Scientist: Which surface of the target does this nanobody cover?

Colleague: On PqqD, coenzyme PQQ synthesis protein D from Microbacteriaceae, it covers a short strand and the neighbouring helices, a largely hydrophobic patch with charged residues at its edge. The structures and every shift in binding are computed, with no measurement to confirm them.

Scientist: Here is the target: MRVADGVGIEVDGDVVYAAPLPDGPIMVLQGVAALIWTVSAGLERGDVAGVVAERTGADVASIRADIDAFLREMLERGLLVED

And the starting nanobody: EVQLVESGGGLVQAGGSLRLSCAASGSVTDILFAGWYRQAPGKQRVVVASILGEALTDYSNSVKGRFTISRDNAKNTVYLQMNSLKPEDTAVYYCWLETASGGLYWGQGTQVTVSS

The predicted pose of the binder on its target:
Amino acid sequence: MRVADGVGIEVDGDVVYAAPLPDGPIMVLQGVAALIWTVSAGLERGDVAGVVAERTGADVASIRADIDAFLREMLERGLLVED
Amino acid sequence: EVQLVESGGGLVQAGGSLRLSCAASGSVTDILFAGWYRQAPGKQRVVVASILGEALTDYSNSVKGRFTISRDNAKNTVYLQMNSLKPEDTAVYYCWLETASGGLYWGQGTQVTVSS
Repeated sequence: MRVADGVGIEVDGDVVYAAPLPDGPIMVLQGVAALIWTVSAGLERGDVAGVVAERTGADVASIRADIDAFLREMLERGLLVED
Repeated sequence: EVQLVESGGGLVQAGGSLRLSCAASGSVTDILFAGWYRQAPGKQRVVVASILGEALTDYSNSVKGRFTISRDNAKNTVYLQMNSLKPEDTAVYYCWLETASGGLYWGQGTQVTVSS
């Protein structure tokens, strides 16, 4: 997965700001959402949940649906794309 | 437009507990993720807890094991249970939420003061 073309990214500490340029609404990714965003870069969509589970100490089966829903939203908004 | 109302703050002695509530006013139907951050006097805001979906939570190292975030979808309310409070937890606590429609909202904050 990677950031879609035409999307602006700014990182301020642990916060990720993502917006379709030039006038798209800014999405502010904080906390666990910023973690998922950061981890997803360079991973296949199906691999993201496993890495997040390892980072958070969560059971992957418990969080997979939530991660899949978040990634679907990022794809639908055109913020992320699959390779 | 959504407005968030925090409550549950106050003065507590070190070692005590508080439970913060963040209720969304209006018709919020699709919370994507939410969380709490705090700002102490003269310091920058720091994210302390976040939740995505039902079960995916993350915490700052300074509060891990002491604070628990949860949400009640039926009431569009986000909670922060704060246990084993310390003077360094003294801050204004803000909740935020972001909707699937792309709205980002945060409240006016609730003061938490932990006396030694």

Numbering is sequential along each chain, with no antibody scheme. What happens with leucine in place of the binder's Phe33 and isoleucine in place of Gly53?

Colleague: The variant ranks about the same, so the start remains the working design. Phe33, in CDR1, touches target Met27, Leu29, Ala33 and Phe70, while leucine reaches only Ala33. In CDR2, Ile53 adds contact with target Asp66 and Ala69. Gains and losses may cancel.

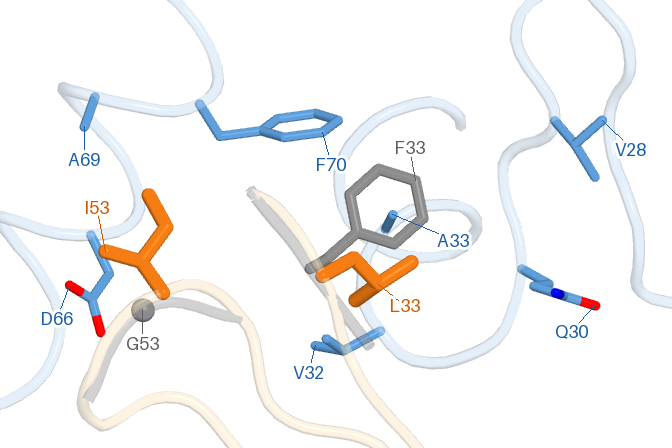
Leu33 and Ile53 near target Ala33, Asp66 and Ala69, with old side chains gray, new ones orange and target residues blue. Each close-up shows one of several predicted models, with close polar atoms joined by dashes; the text follows the consensus of the predictions, so the two can differ.

Scientist: What about phenylalanine in place of Leu52 and glutamine in place of Leu56, both in CDR2?

Colleague: That ranks far worse, with no reliable binding pose. Leu52 lies against target Ala33, Asp66 and Phe70, and Leu56 among target Val32, Ile36, Val52, Ile63 and Ile67. A ring could crowd the first site, and a polar amide probably suits the greasy second one poorly.

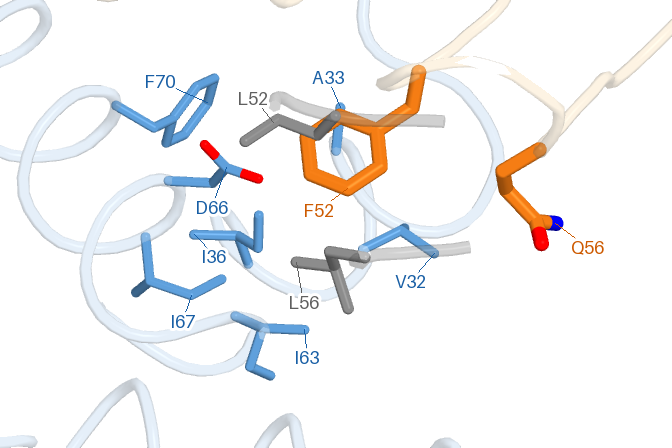
Phe52 and Gln56 with target Val32, Ile36, Ile63 and Phe70.

Scientist: And lysine in place of CDR2's Ser50, with glutamate in place of CDR3's Gly102?

Colleague: We expect a much weaker binder, and its placement is uncertain. Ser50 sits against target Gly31 and hydrogen-bonds to the backbone of target Val32, where lysine may not fit. Gly102 only grazes target Arg77.

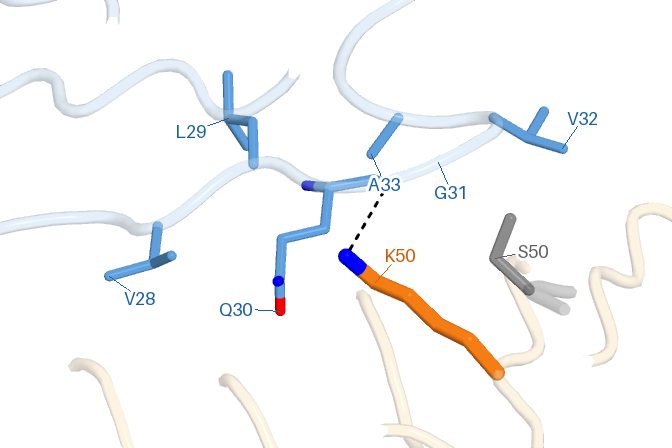
Lys50 with target Gly31 and Val32.

Scientist: How about arginine in place of CDR2's Ala55 and isoleucine in place of Gly102?

Colleague: The modelled interaction gets stronger, and this becomes the working design. The contacts don't show why. Arg55 keeps alanine's backbone hydrogen bond to target Asp66, Ile102 makes no lasting contact, and the binder's Phe33 loses target Met27.

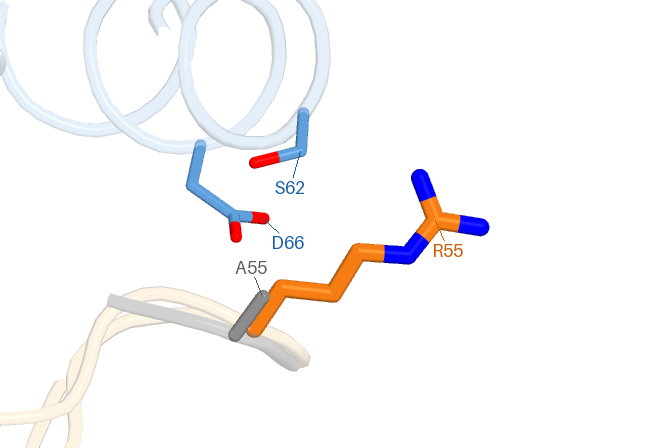
Arg55 with target Ser62 and Asp66.

Scientist: Suppose we put threonine in place of Ser50 and leucine in place of CDR3's Glu98?

Colleague: It ranks far worse and finds no dependable pose. Glu98 touches target Met27 and hydrogen-bonds to the backbone of target Val28, which a leucine side chain cannot do. Threonine adds bulk near target Gly31. Either swap could be responsible.

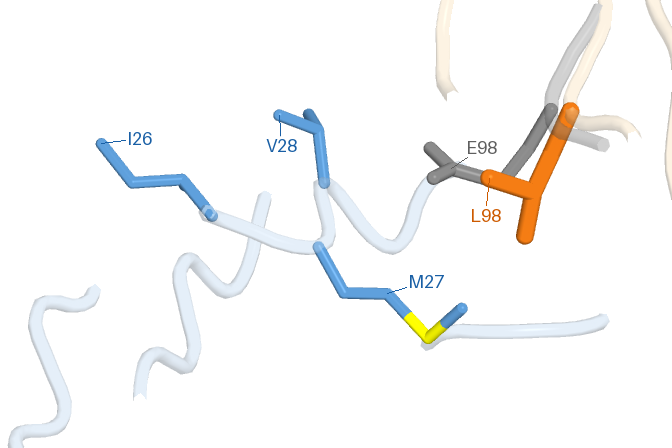
Leu98 near target Met27 and Val28, with the variant laid onto the earlier design's pose.

Scientist: What does glutamate in place of CDR3's Ala100 do?

Colleague: The ranking holds about level, so alanine stays. Both residues hydrogen-bond to target Arg77 through the backbone, and the binder's Ile102 now touches that arginine too. Despite the opposite charges, no salt bridge appears.

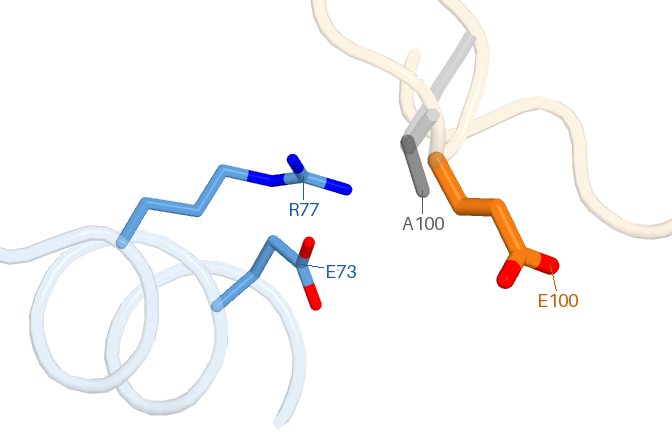
Glu100 with target Glu73 and Arg77.

Scientist: And isoleucine in place of CDR1's Leu32, with lysine in place of CDR3's Trp96?

Colleague: The modelled interaction gets much weaker, leaving no trustworthy pose. Leu32 rests against target Glu73, and Trp96 against target Gln30. Trading a broad ring for a flexible, charged chain may be costly, though isoleucine's different branching could also matter.

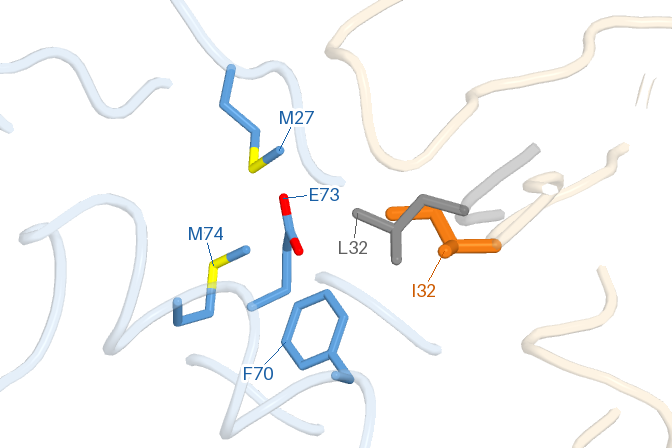
Ile32 with target Phe70, Glu73 and Met74.

Scientist: What about threonine in place of Ser50 on its own?

Colleague: It ranks worse, so serine stays. Threonine keeps both the contact with target Gly31 and the bond to target Val32. The contacts don't explain the drop, but the extra methyl may fit awkwardly so close to the target's backbone.

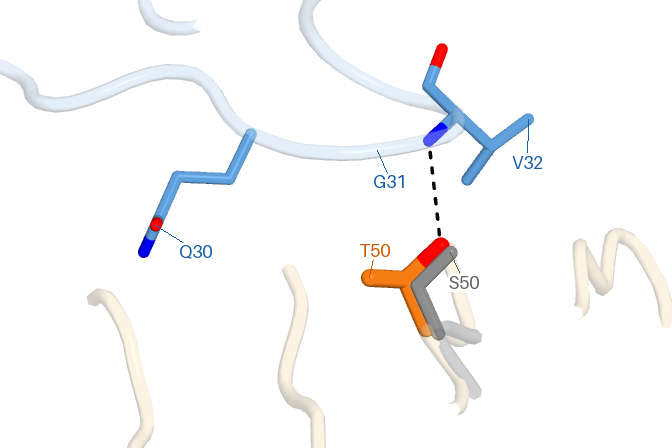
Thr50 with target Gln30, Gly31 and Val32.

Scientist: How does serine in place of Leu52 fare with lysine in place of Trp96?

Colleague: It is expected to be a far weaker binder, with no clear pose. Leu52 by now also reaches target Ile36, and small, polar serine would probably leave that hydrophobic patch uncovered. Losing tryptophan against target Gln30 may contribute too.

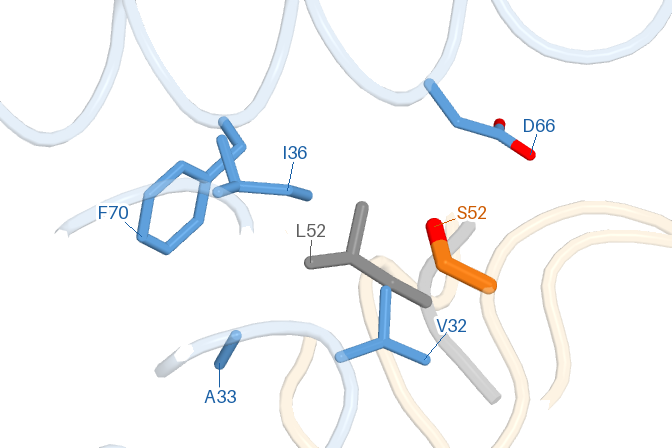
Ser52 with target Ala33, Ile36 and Phe70.

Scientist: And methionine in place of both Glu98 and Leu104 in CDR3?

Colleague: That variant ranks far worse and cannot be placed reliably. Both original residues meet the target's strand, Glu98 at Met27 and Val28, and Leu104 at Val28. Flexible methionines might hold that edge less well.

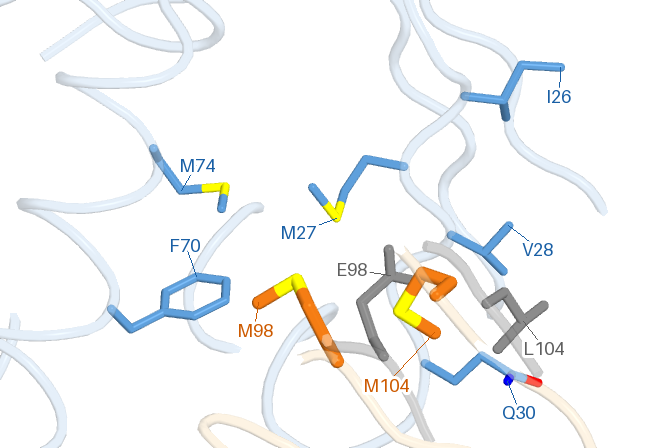
Met98 and Met104 with target Met27 and Val28.

Scientist: What about methionine in place of Leu56 and serine in place of Ala100?

Colleague: This ranks better and becomes the working design. Met56 keeps target Val32, Val52, Ile63 and Ile67, trades Ile36 for Thr56, and adds a backbone hydrogen bond to Asp66. Ser100 keeps the backbone bond to target Arg77. Methionine's longer nonpolar chain may suit the pocket, but the pair shares the credit.

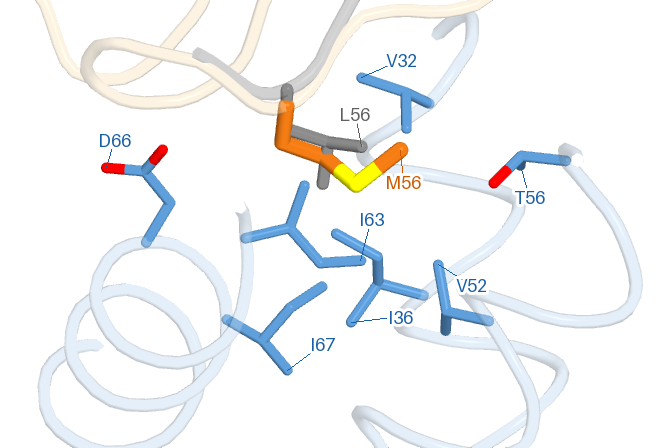
Met56 among target Val32, Val52, Thr56, Ile63 and Ile67.

Scientist: And phenylalanine in place of Leu32, with histidine in place of Leu52?

Colleague: The modelled interaction gets far weaker, and the pose is unresolved. Rigid rings replace the leucines that meet target Glu73 and the patch around target Ala33. Histidine may be too polar for that patch, or either ring too bulky.

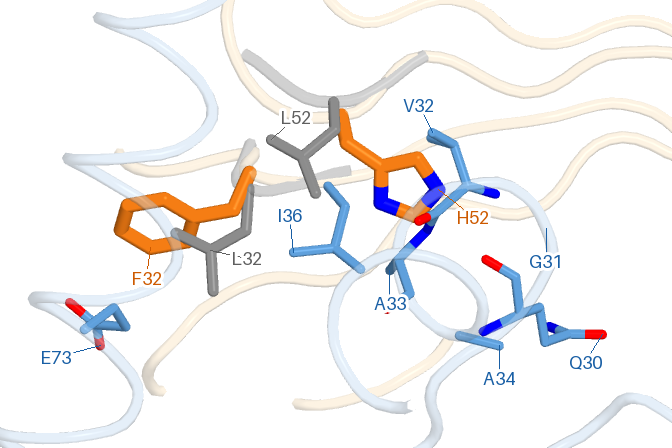
Phe32 and His52 near target Ala33, Ile36 and Glu73, with the variant laid onto the earlier design's pose.

Scientist: Suppose lysine goes in place of Ser50 and proline in place of Leu52?

Colleague: That ranks far worse, without a credible pose. Lysine removes the small hydroxyl beside target Gly31 and Val32. Proline gives up leucine's reach toward target Ile36 and Phe70 and could distort CDR2.

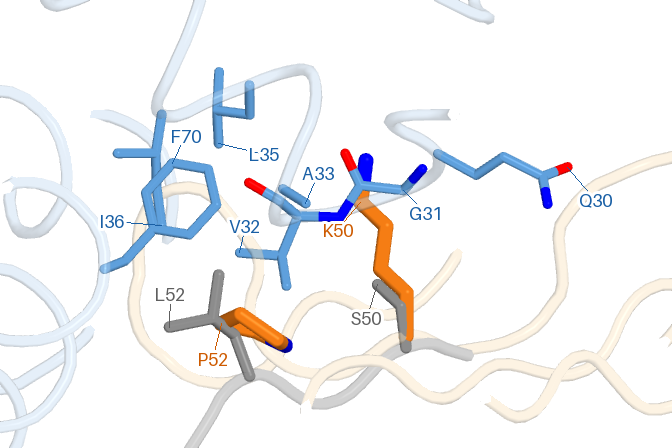
Lys50 and Pro52 near target Gly31, Val32 and Ala33, with the variant laid onto the earlier design's pose.

Scientist: What about glycine in place of Arg55 and alanine in place of Ser100?

Colleague: It is expected to be a much weaker binder. The backbone bonds to target Asp66 and Arg77 survive, but the binder's Leu52 loses target Ala33 and Ile36, and its Met56 trades target Val52 for Ile36. Earlier working designs carry Ala100, so I suspect glycine loosens CDR2.

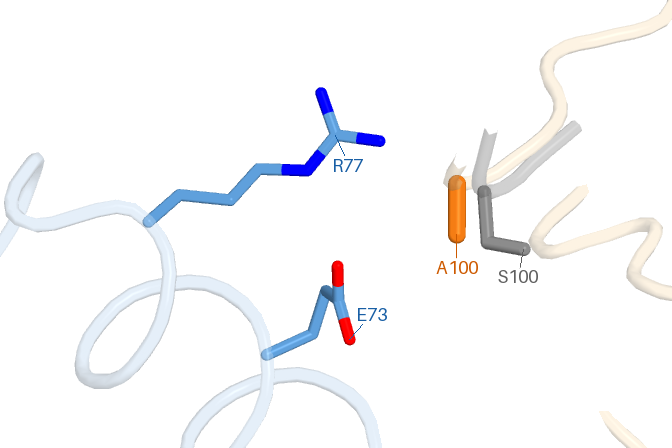
Ala100 with target Glu73 and Arg77.

Scientist: And valine in place of Phe33?

Colleague: The variant ranks better and takes over as the working design. Valine keeps only target Ala33, giving up Met27, Leu29 and Phe70. Meanwhile the binder's Leu32 gains target Phe70, and Glu98 gains contact with target Val28. A compact side chain may let its neighbours settle closer, although leucine here, paired with Ile53, brings no gain.

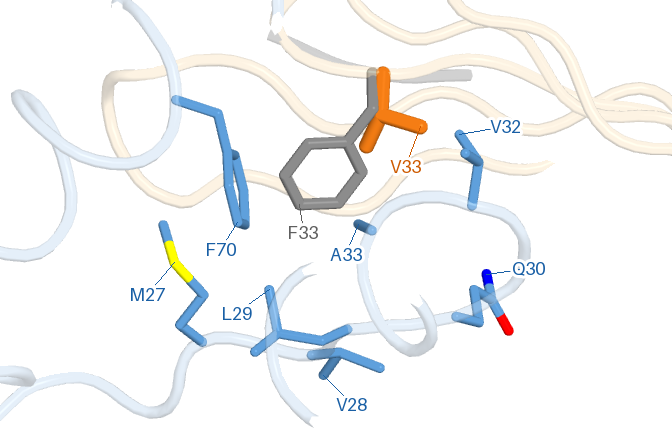
Val33 with target Met27, Leu29, Ala33 and Phe70.

Scientist: How about tyrosine in place of CDR2's Thr57?

Colleague: The modelled interaction gets weaker, so threonine stays. Thr57 only brushes target Val32 and Thr56, and tyrosine brushes just Val32. The binder's framework Val47 picks up target Gln30. These small shifts leave the decline unexplained.

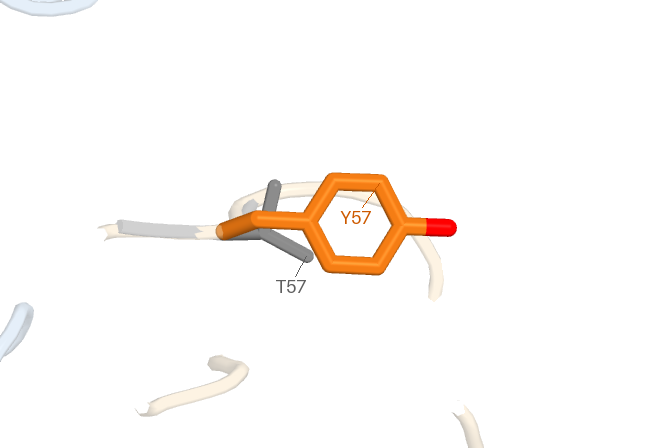
Tyr57, with no target residue near enough to be drawn.

Scientist: And arginine in place of CDR1's Asp30, with leucine in place of Glu98?

Colleague: We expect a stronger binder, and both swaps are kept. Asp30 has no stable contact, whereas Arg30 forms a salt bridge with target Glu73. Leu98 exchanges glutamate's bond and contact at target Val28 for contact with Met27. The binder's Asp58 gains target Thr56, and Leu32 loses target Phe70. The charge pairing plausibly helps, though neither swap is isolated. Evidently Glu98's hydrogen bond is dispensable in this setting.

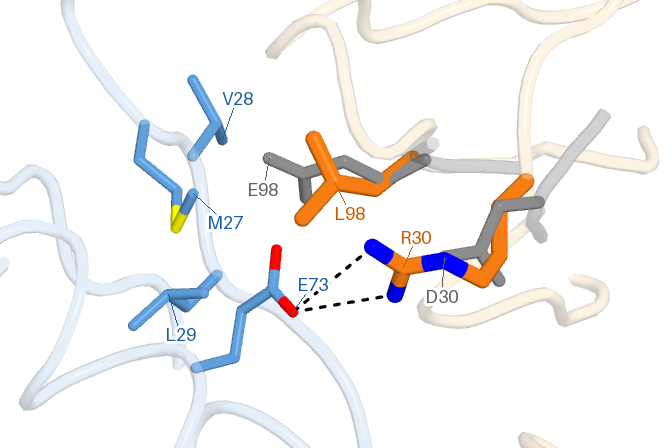
Arg30 and Leu98 with target Glu73, Met27 and Val28.

Scientist: Which design comes out best overall?

Colleague: That last one, which ranks far better than the start and has a confidently predicted interface. It carries Arg30, Val33, Arg55, Met56, Leu98, Ser100 and Ile102.

Its sequence is: EVQLVESGGGLVQAGGSLRLSCAASGSVTRILVAGWYRQAPGKQRVVVASILGERMTDYSNSVKGRFTISRDNAKNTVYLQMNSLKPEDTAVYYCWLLTSSIGLYWGQGTQVTVSS

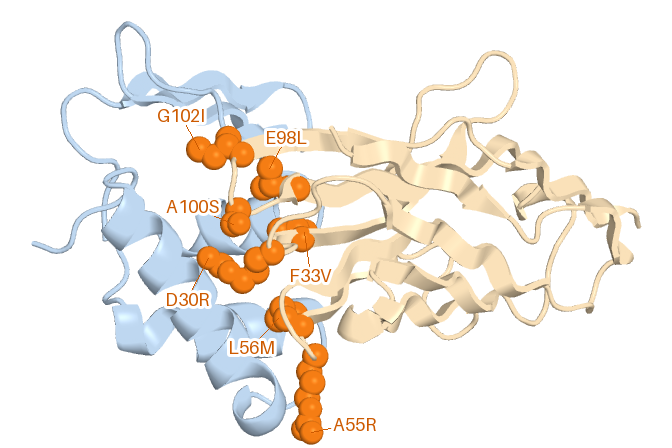
The whole final complex, with the target pale blue, the binder pale orange and side chains that differ from the start as orange spheres.

Scientist: So what does this target want from a binder?

Colleague: The predictions favor a nonpolar CDR2 core, with Leu52 against target Ala33, Ile36 and Phe70, and Met56 among target Val32, Val52, Ile63 and Ile67. Small Ser50 bonds to the target's backbone at Val32, and binder positions 54 to 56 hold target Asp66 through backbone bonds. Compact Val33 is preferred to phenylalanine. In CDR3, Trp96, Leu98, Ile102 and Leu104 cover the target's strand and flanking loops. At the edge, Arg30 pairs with target Glu73, and the backbone of Ser100 meets target Arg77.

The predictions argue against threonine at binder position 50 and tyrosine at 57. They also disfavor lysine at 50 or 96, replacing Leu52, glycine at 55 and glutamine at 56, though that evidence comes only from paired swaps.